# Reshaping a minibinder against an AraC/XylS-type helix-turn-helix protein

A loop cysteine, with a histidine and a leucine beside it, marks this site on an HTH araC/xylS-type domain-containing protein from Alphaproteobacteria.

Target sequence: MNSPTSLLPDIEDLMPDVERAQQYIGAHLDDAMTVGDVAAAAGVAHRTLYKHFHDTRGTSPMRYARDCRFAEVREALLQACPQDTVTTIAVQWGFCHLGRFSVEYRRRYGERPSETLRRGCPA

Starting 92-residue minibinder: RKRFNREEIIELAEKIYKKAAKIFDSEDEEEAEFFLEEISLEMLKKIKEDGEIDYSDFEEIFRDALEEIPPKSKRFMRKAKRFIKEMLEALQ

This is the structural model for those sequences.
Amino acid sequence: MNSPTSLLPDIEDLMPDVERAQQYIGAHLDDAMTVGDVAAAAGVAHRTLYKHFHDTRGTSPMRYARDCRFAEVREALLQACPQDTVTTIAVQWGFCHLGRFSVEYRRRYGERPSETLRRGCPA
Amino acid sequence: RKRFNREEIIELAEKIYKKAAKIFDSEDEEEAEFFLEEISLEMLKKIKEDGEIDYSDFEEIFRDALEEIPPKSKRFMRKAKRFIKEMLEALQ
């Protein structure tokens, strides 16, 4: 009937494209996922996705996906096999610059990724 | 001309980030961060699809990465074009 143009107390309830984007991101974290793939899954243009994601989550879809990938790397480090390295795990999740990855990892989790790996794979 | 396999992707990433640090500055940090991350993801996609990256793939990789990030300033675009040119020369 009428659009809910007068209802903006919780913008998230009005943005199903953000919900679709989040579902797509969560399901494809281990793939070479691009913003274009996310926007297509959400059914909107890039600009619309960024605006709505910012309005509802306070972040961008790219940053959200990156945050999720960091969490997956940490889980993988905690579950590591003896032959796994920080390098092999980080690259599998799209982190190809290990120096920058390590700095950001430490900022997020309070320890270096190598320290997490040692706890996950007892010597 | 050179081909790059999975093991070489780390050394390649080091070259890419080193060049980016010379061209982008703190005013570009967010745009550059997304651009460089998208480049990494495009390279990984190529490795998964073809097993390697041929030198001739890099122009597409860099330009596709640029198209996939959010709207960009003219200032950033100028630096990104310089970055792409210098990287292609460096990878020859």
């Amino acid at each position: 009937m009428n659009s809910p143009t007068s209802l903006l107390p919780d913008i998230e309830d009005l943005m199903p494209d953000v919900e679709r984007a989040q579902q797509y991101i969560g399901a494809h974290l281990d793939d070479a996922m691009t913003v274009g793939d996310v926007a297509a899954a959400a059914g909107v243009a890039h600009r619309t996705l960024y605006k709505h994601f910012h309005d509802t989550r306070g972040t961008s879809p790219m940053r959200y996906a990156r945050d999720c990938r960091f969490a997956e790397v940490r889980e993988a480090l905690l579950q590591a096999c003896p032959q796994d390295t920080v390098t092999t795990i980080a690259v599998q999740w799209g982190f190809c610059h290990l120096g920058r990855f390590s700095v950001e990892y430490r900022r997020r989790y309070g320890e270096r990724p190598s320290e997490t790996l040692r706890r996950g794979c007892p010597a | 001309r050179k081909r790059f396999n999975r093991e070489e992707i780390i050394e390649l990433a080091e070259k890419i980030y080193k060049k980016a640090a010379k061209i982008f500055d703190s005013e570009d940090e967010e745009e550059a961060e997304f651009f460089l991350e998208e480049i990494s993801l495009e390279m990984l996609k190529k490795i998964k699809e073809d097993g390697e990256i041929d030198y001739s793939d890099f122009e597409e990789i860099f330009r596709d990465a640029l198209e996939e990030i959010p709207p960009k300033s003219k200032r950033f675009m100028r630096k990104a074009k310089r970055f792409i040119k210098e990287m292609l020369e460096a990878l020859q």

All structures and outcomes here are computed predictions, untested by experiment.

Initially, binder helix 1 lies against the target's C96, H97 and L98. Helix 2 pairs glutamates with target R63, R66, R69 and R100, while helix 3 and the following loop reach target T34, G36 and Y50.

## I10L/L44S

The short version for I10L/L44S: likely no change in binding. Binder L10 keeps target L98 but lets go of T87, V91 and C96. S44 replaces leucine's packing against target V91 with a hydrogen bond to its backbone, which may offset the losses. The start remains the running best.

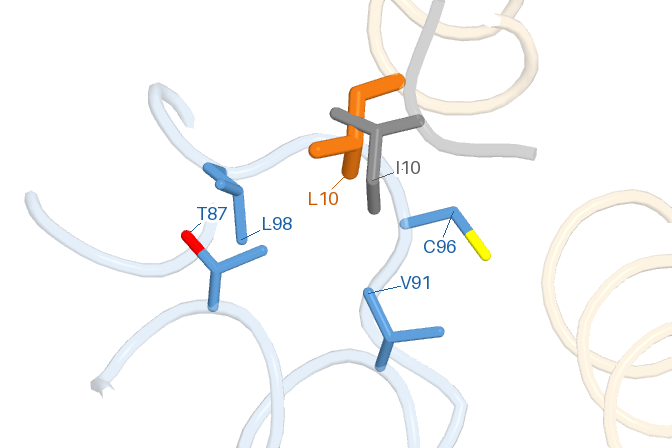
I10L, with the old side chain in gray, the new in orange, and target T87, V91, C96 and L98 in blue. Only one of the repeated predictions is pictured each time, with dashes for its possible hydrogen bonds; the text counts only contacts that most of the models share.

## L41Q

If the binder takes on L41Q, its engagement will likely be greatly enhanced. The leucine only grazes the target, whereas glutamine hydrogen-bonds to target R69 and the backbones of M33 and G94. An amide both donates and accepts hydrogen bonds, so it probably satisfies polar groups that leucine cannot. This becomes the running best.

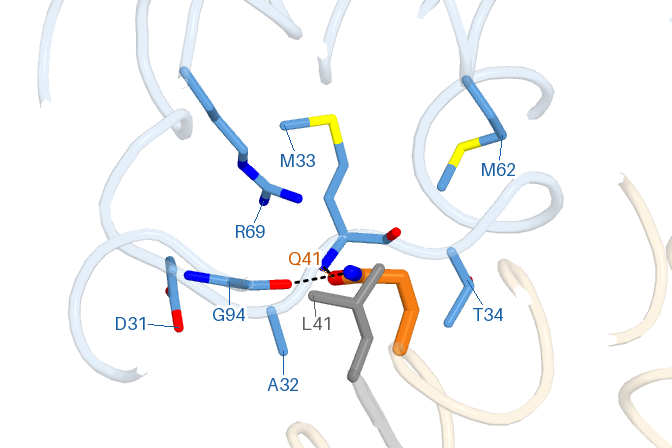
L41Q among target residues including M33, T34, R69 and G94.

## E14Q/E38Q

As far as predicted binding goes, E14Q/E38Q is strongly detrimental. Binder E14 loses its hydrogen bond to target H97, and E38 its bond to the backbone of target V35. V35 begins a helix, where free backbone NH groups generally favor a carboxylate, though either change could be responsible. Both are dropped.

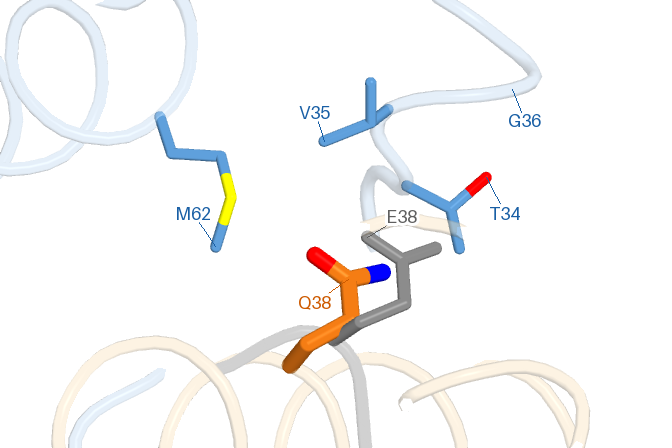
E38Q beside target T34, V35, G36 and M62.

## Y55L

In short, Y55L likely leaves binding unchanged. Neither side chain at this helix 3 position makes lasting contact with the target. Binder I10 slips off target T87 and C96 at no apparent cost, and the running best keeps Y55.

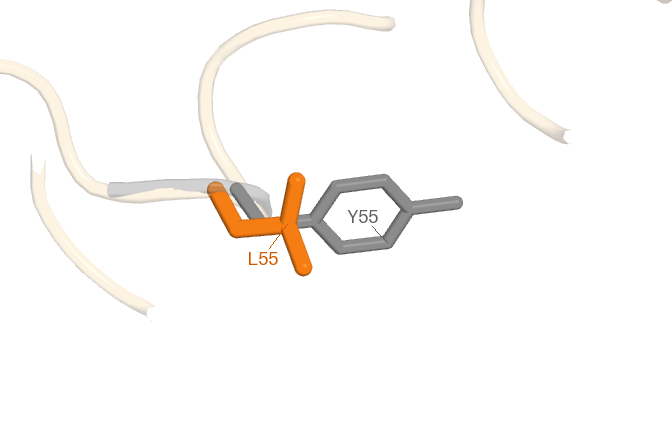
Y55L, with no target residue near enough to draw.

## I9V/E14N

With I9V/E14N, engagement will likely be impaired. The smaller valine no longer reaches target V91 and C96, and asparagine gives up glutamate's hydrogen bond to target H97. Either shortening could loosen helix 1, and neither is kept.

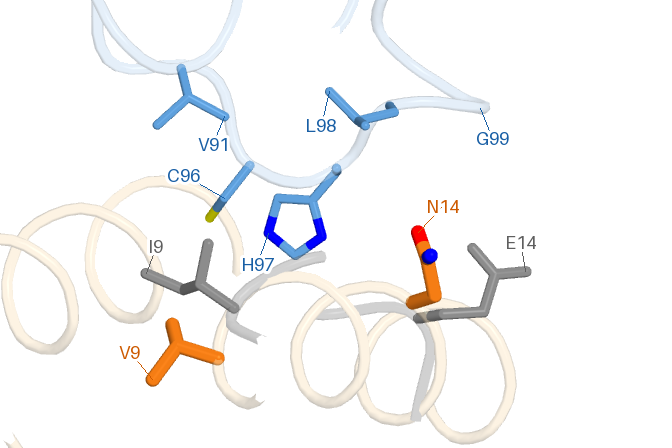
I9V/E14N near target V91, C96, H97, L98 and G99.

## I16V/E68A

For binding the target, I16V/E68A is predicted to be beneficial. Binder position 16 stays out of the interface. At 68, hydrogen bonds to target G36 and H46 give way to alanine resting on V35. Nonpolar contact may suit this spot, although the two changes are not separated. Both enter the running best, even though binder E14 loses its bond to target H97.

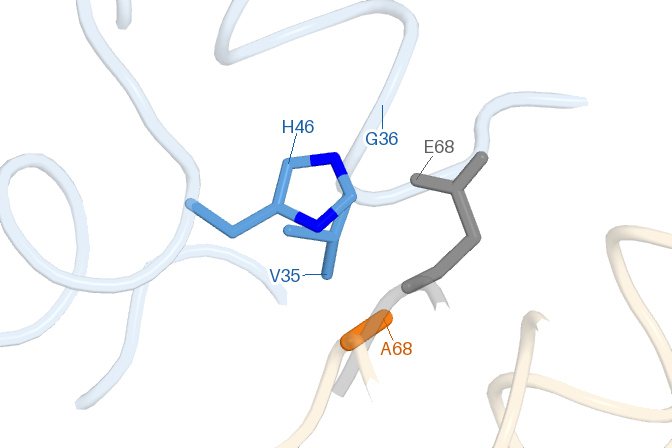
E68A with target V35, G36 and H46.

## E42R/A68M

The short version for E42R/A68M: likely better binding. Binder R42 lies against target T34 as the glutamate did, while methionine extends the packing at 68 from target V35 to H46. The backbone of binder E67 also gains a hydrogen bond to that histidine. The longer reach plausibly helps, but so might the charge reversal. Both carry forward.

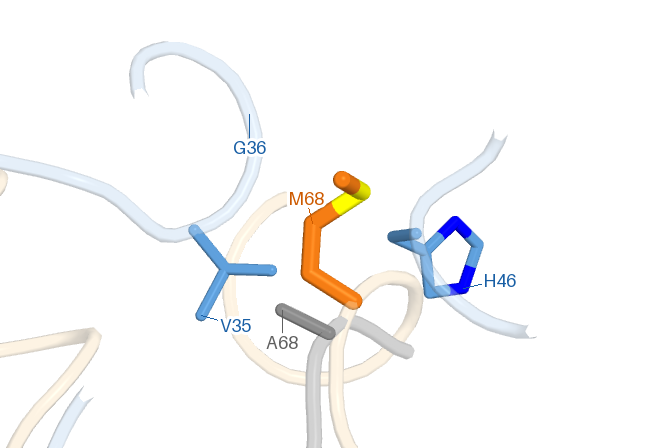
A68M with target V35, G36 and H46.

## K48R

If the binder takes on K48R, its engagement will likely be preserved. Either side chain forms a salt bridge with target D31, so a long, positive residue seems sufficient. The running best keeps lysine.

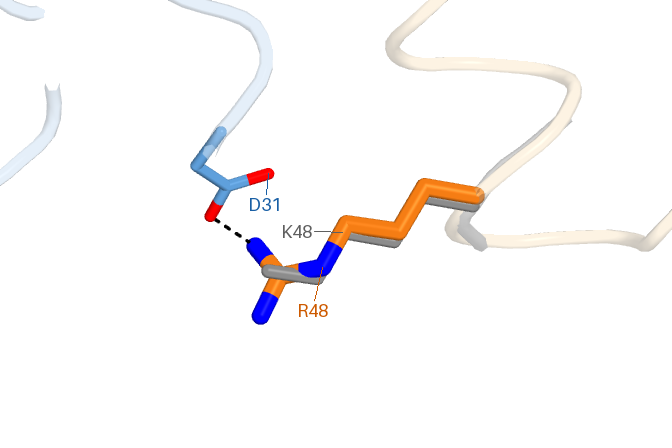
K48R beside target D31.

## S40E

As far as modelled binding goes, S40E is detrimental. Serine only brushes target C96, whereas glutamate presses against it, bonds to its backbone and pairs with target R66. Binder K45 loses target A32, but the contacts do not really explain the result. Stripping water from another carboxylate may cost more than it returns. S40 stays.

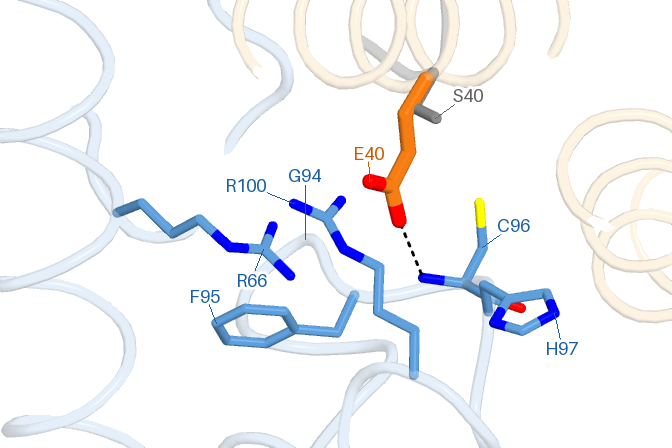
S40E among target residues including R66, G94, C96 and R100.

## Y17R

In brief, Y17R likely means much worse binding. The tyrosine lies against target H97 and R100 and hydrogen-bonds to the latter. Arginine reaches both but loses that bond and sets a positive charge beside R100, so repulsion is a probable cause. The change is discarded.

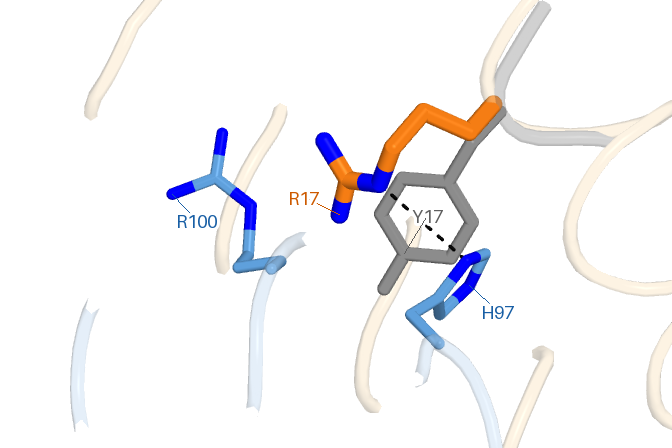
Y17R facing target H97 and R100.

## I10R/F34W

With I10R/F34W, the binder's hold will likely be weakened. Binder position 10 trades target C96 for T87 and brings a charge next to the nonpolar L98. The bulkier W34 keeps target S60 but loses R63. Either could account for the decline, and neither is retained.

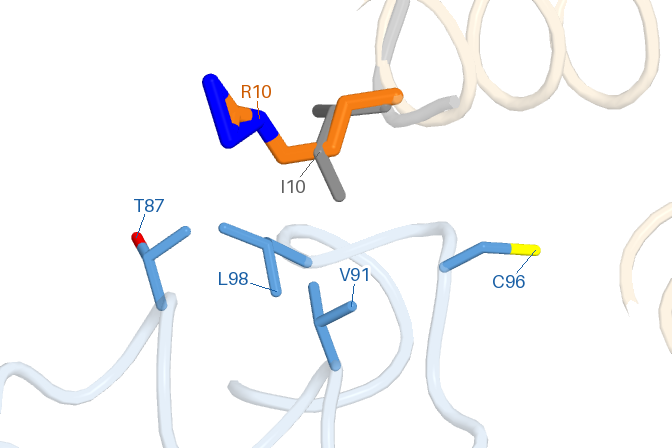
I10R near target T87, V91, C96 and L98.

## Y17F

For predicted binding, Y17F is neutral. Phenylalanine still covers target H97 and R100, without the hydrogen bond. Taken with Y17R, this suggests that the uncharged ring matters and the hydroxyl is dispensable. The running best keeps Y17.

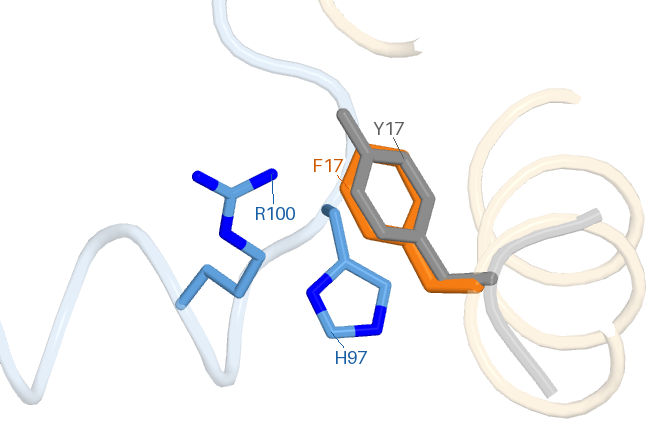
Y17F facing target H97 and R100.

## E38R

The short version for E38R: likely far worse binding. Packing against target T34 and V35 disappears, along with the bond to V35's backbone. The binder shifts, and its Q41 loses the bond to target M33. Arginine is presumably a poor match for the positive end of a helix, which fits the earlier E14Q/E38Q result. E38 stays.

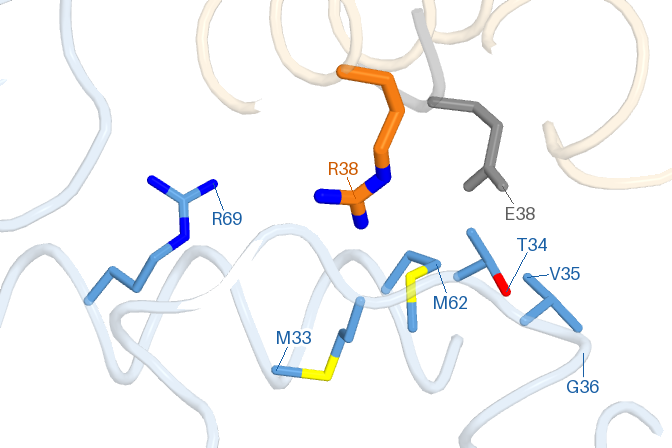
E38R among target residues including M33, T34, V35 and R69.

## Q41M/R42D

If the binder takes on Q41M/R42D, its engagement will likely be severely impaired. The binder cannot be placed reliably, so there are no new contacts to read. Methionine lacks the amide that bonds to target M33, G94 and R69, but the charge reversal beside target T34 may also contribute. Both are dropped.

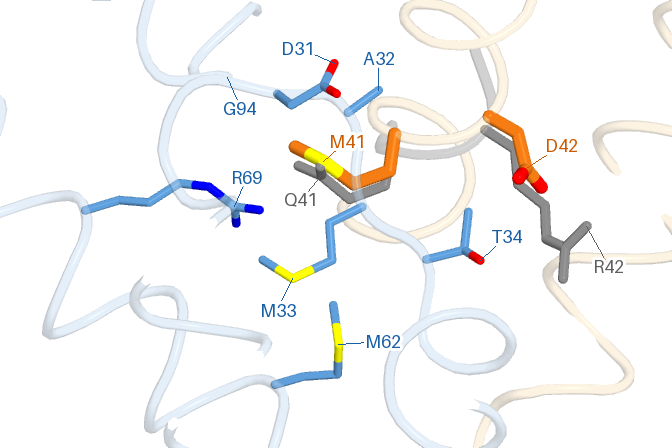
Q41M/R42D with target residues including M33, T34, R69 and G94.

## R6Y/F34I

As far as computed binding goes, R6Y/F34I is detrimental. Binder Y6 settles against target V91, which arginine hardly reaches, while I34 leaves target S60 and R63 for Y50. Losing the phenyl ring may be the cost, though the pairing leaves that uncertain. The running best is unchanged.

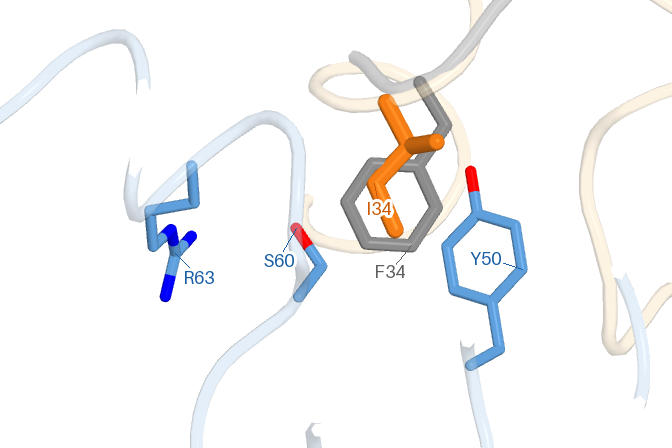
F34I near target Y50, S60 and R63.

## R6W/P70I

In short, R6W/P70I likely makes no difference to binding. Binder W6 meets target V91, and I70 adds target H46 and R47 to proline's contact with Y50. Meanwhile binder F34 moves off target S60 and R63, and binder E67 loses its bond to target H46. Gains and losses may cancel, and neither change is adopted.

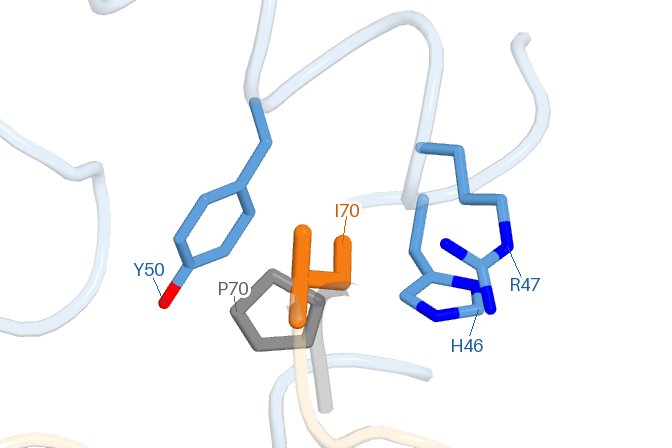
P70I beside target H46, R47 and Y50.

## The final design: I16V/L41Q/E42R/E68M

The overall best is predicted to bind far better than the start, with a confidently modelled interface.

Final sequence: RKRFNREEIIELAEKVYKKAAKIFDSEDEEEAEFFLEEISQRMLKKIKEDGEIDYSDFEEIFRDALEMIPPKSKRFMRKAKRFIKEMLEALQ

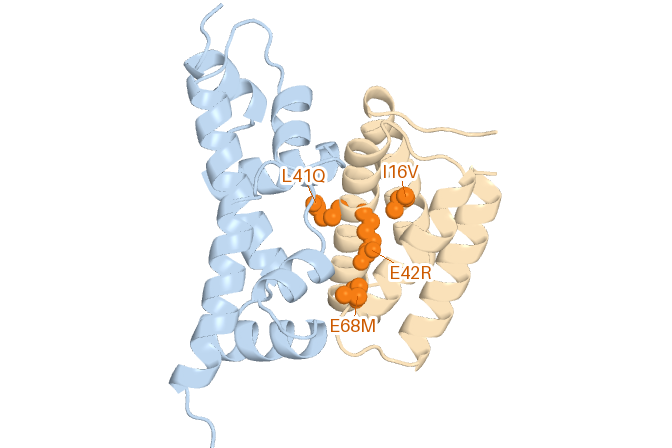
The final complex, with the target in pale blue, the binder in pale orange and side chains that differ from the start as orange spheres.

## What this target wants

Above all, the predictions favor side chains on binder helix 2 that satisfy the target's backbone. Glutamine at 41, the only change to improve predicted binding on its own, links target M33, G94 and R69. Glutamate at 38 meets the start of the target helix at V35.

Around that core, they favor an uncharged aromatic ring at binder position 17 against target H97 and R100, and an aliphatic residue at 10 against target L98. Binder E30, E33 and E37 face target R63 and R66, and either lysine or arginine at 48 suits target D31. Binder M68, on target V35 and H46, is favored together with binder R42.

The predictions argue against arginine at binder positions 17 and 38, and against glutamate at 40 despite its added contacts. Less certainly, because these changes come in pairs, they discourage shortening I9 and E14, putting arginine at 10, or replacing F34 or Q41 in the binder.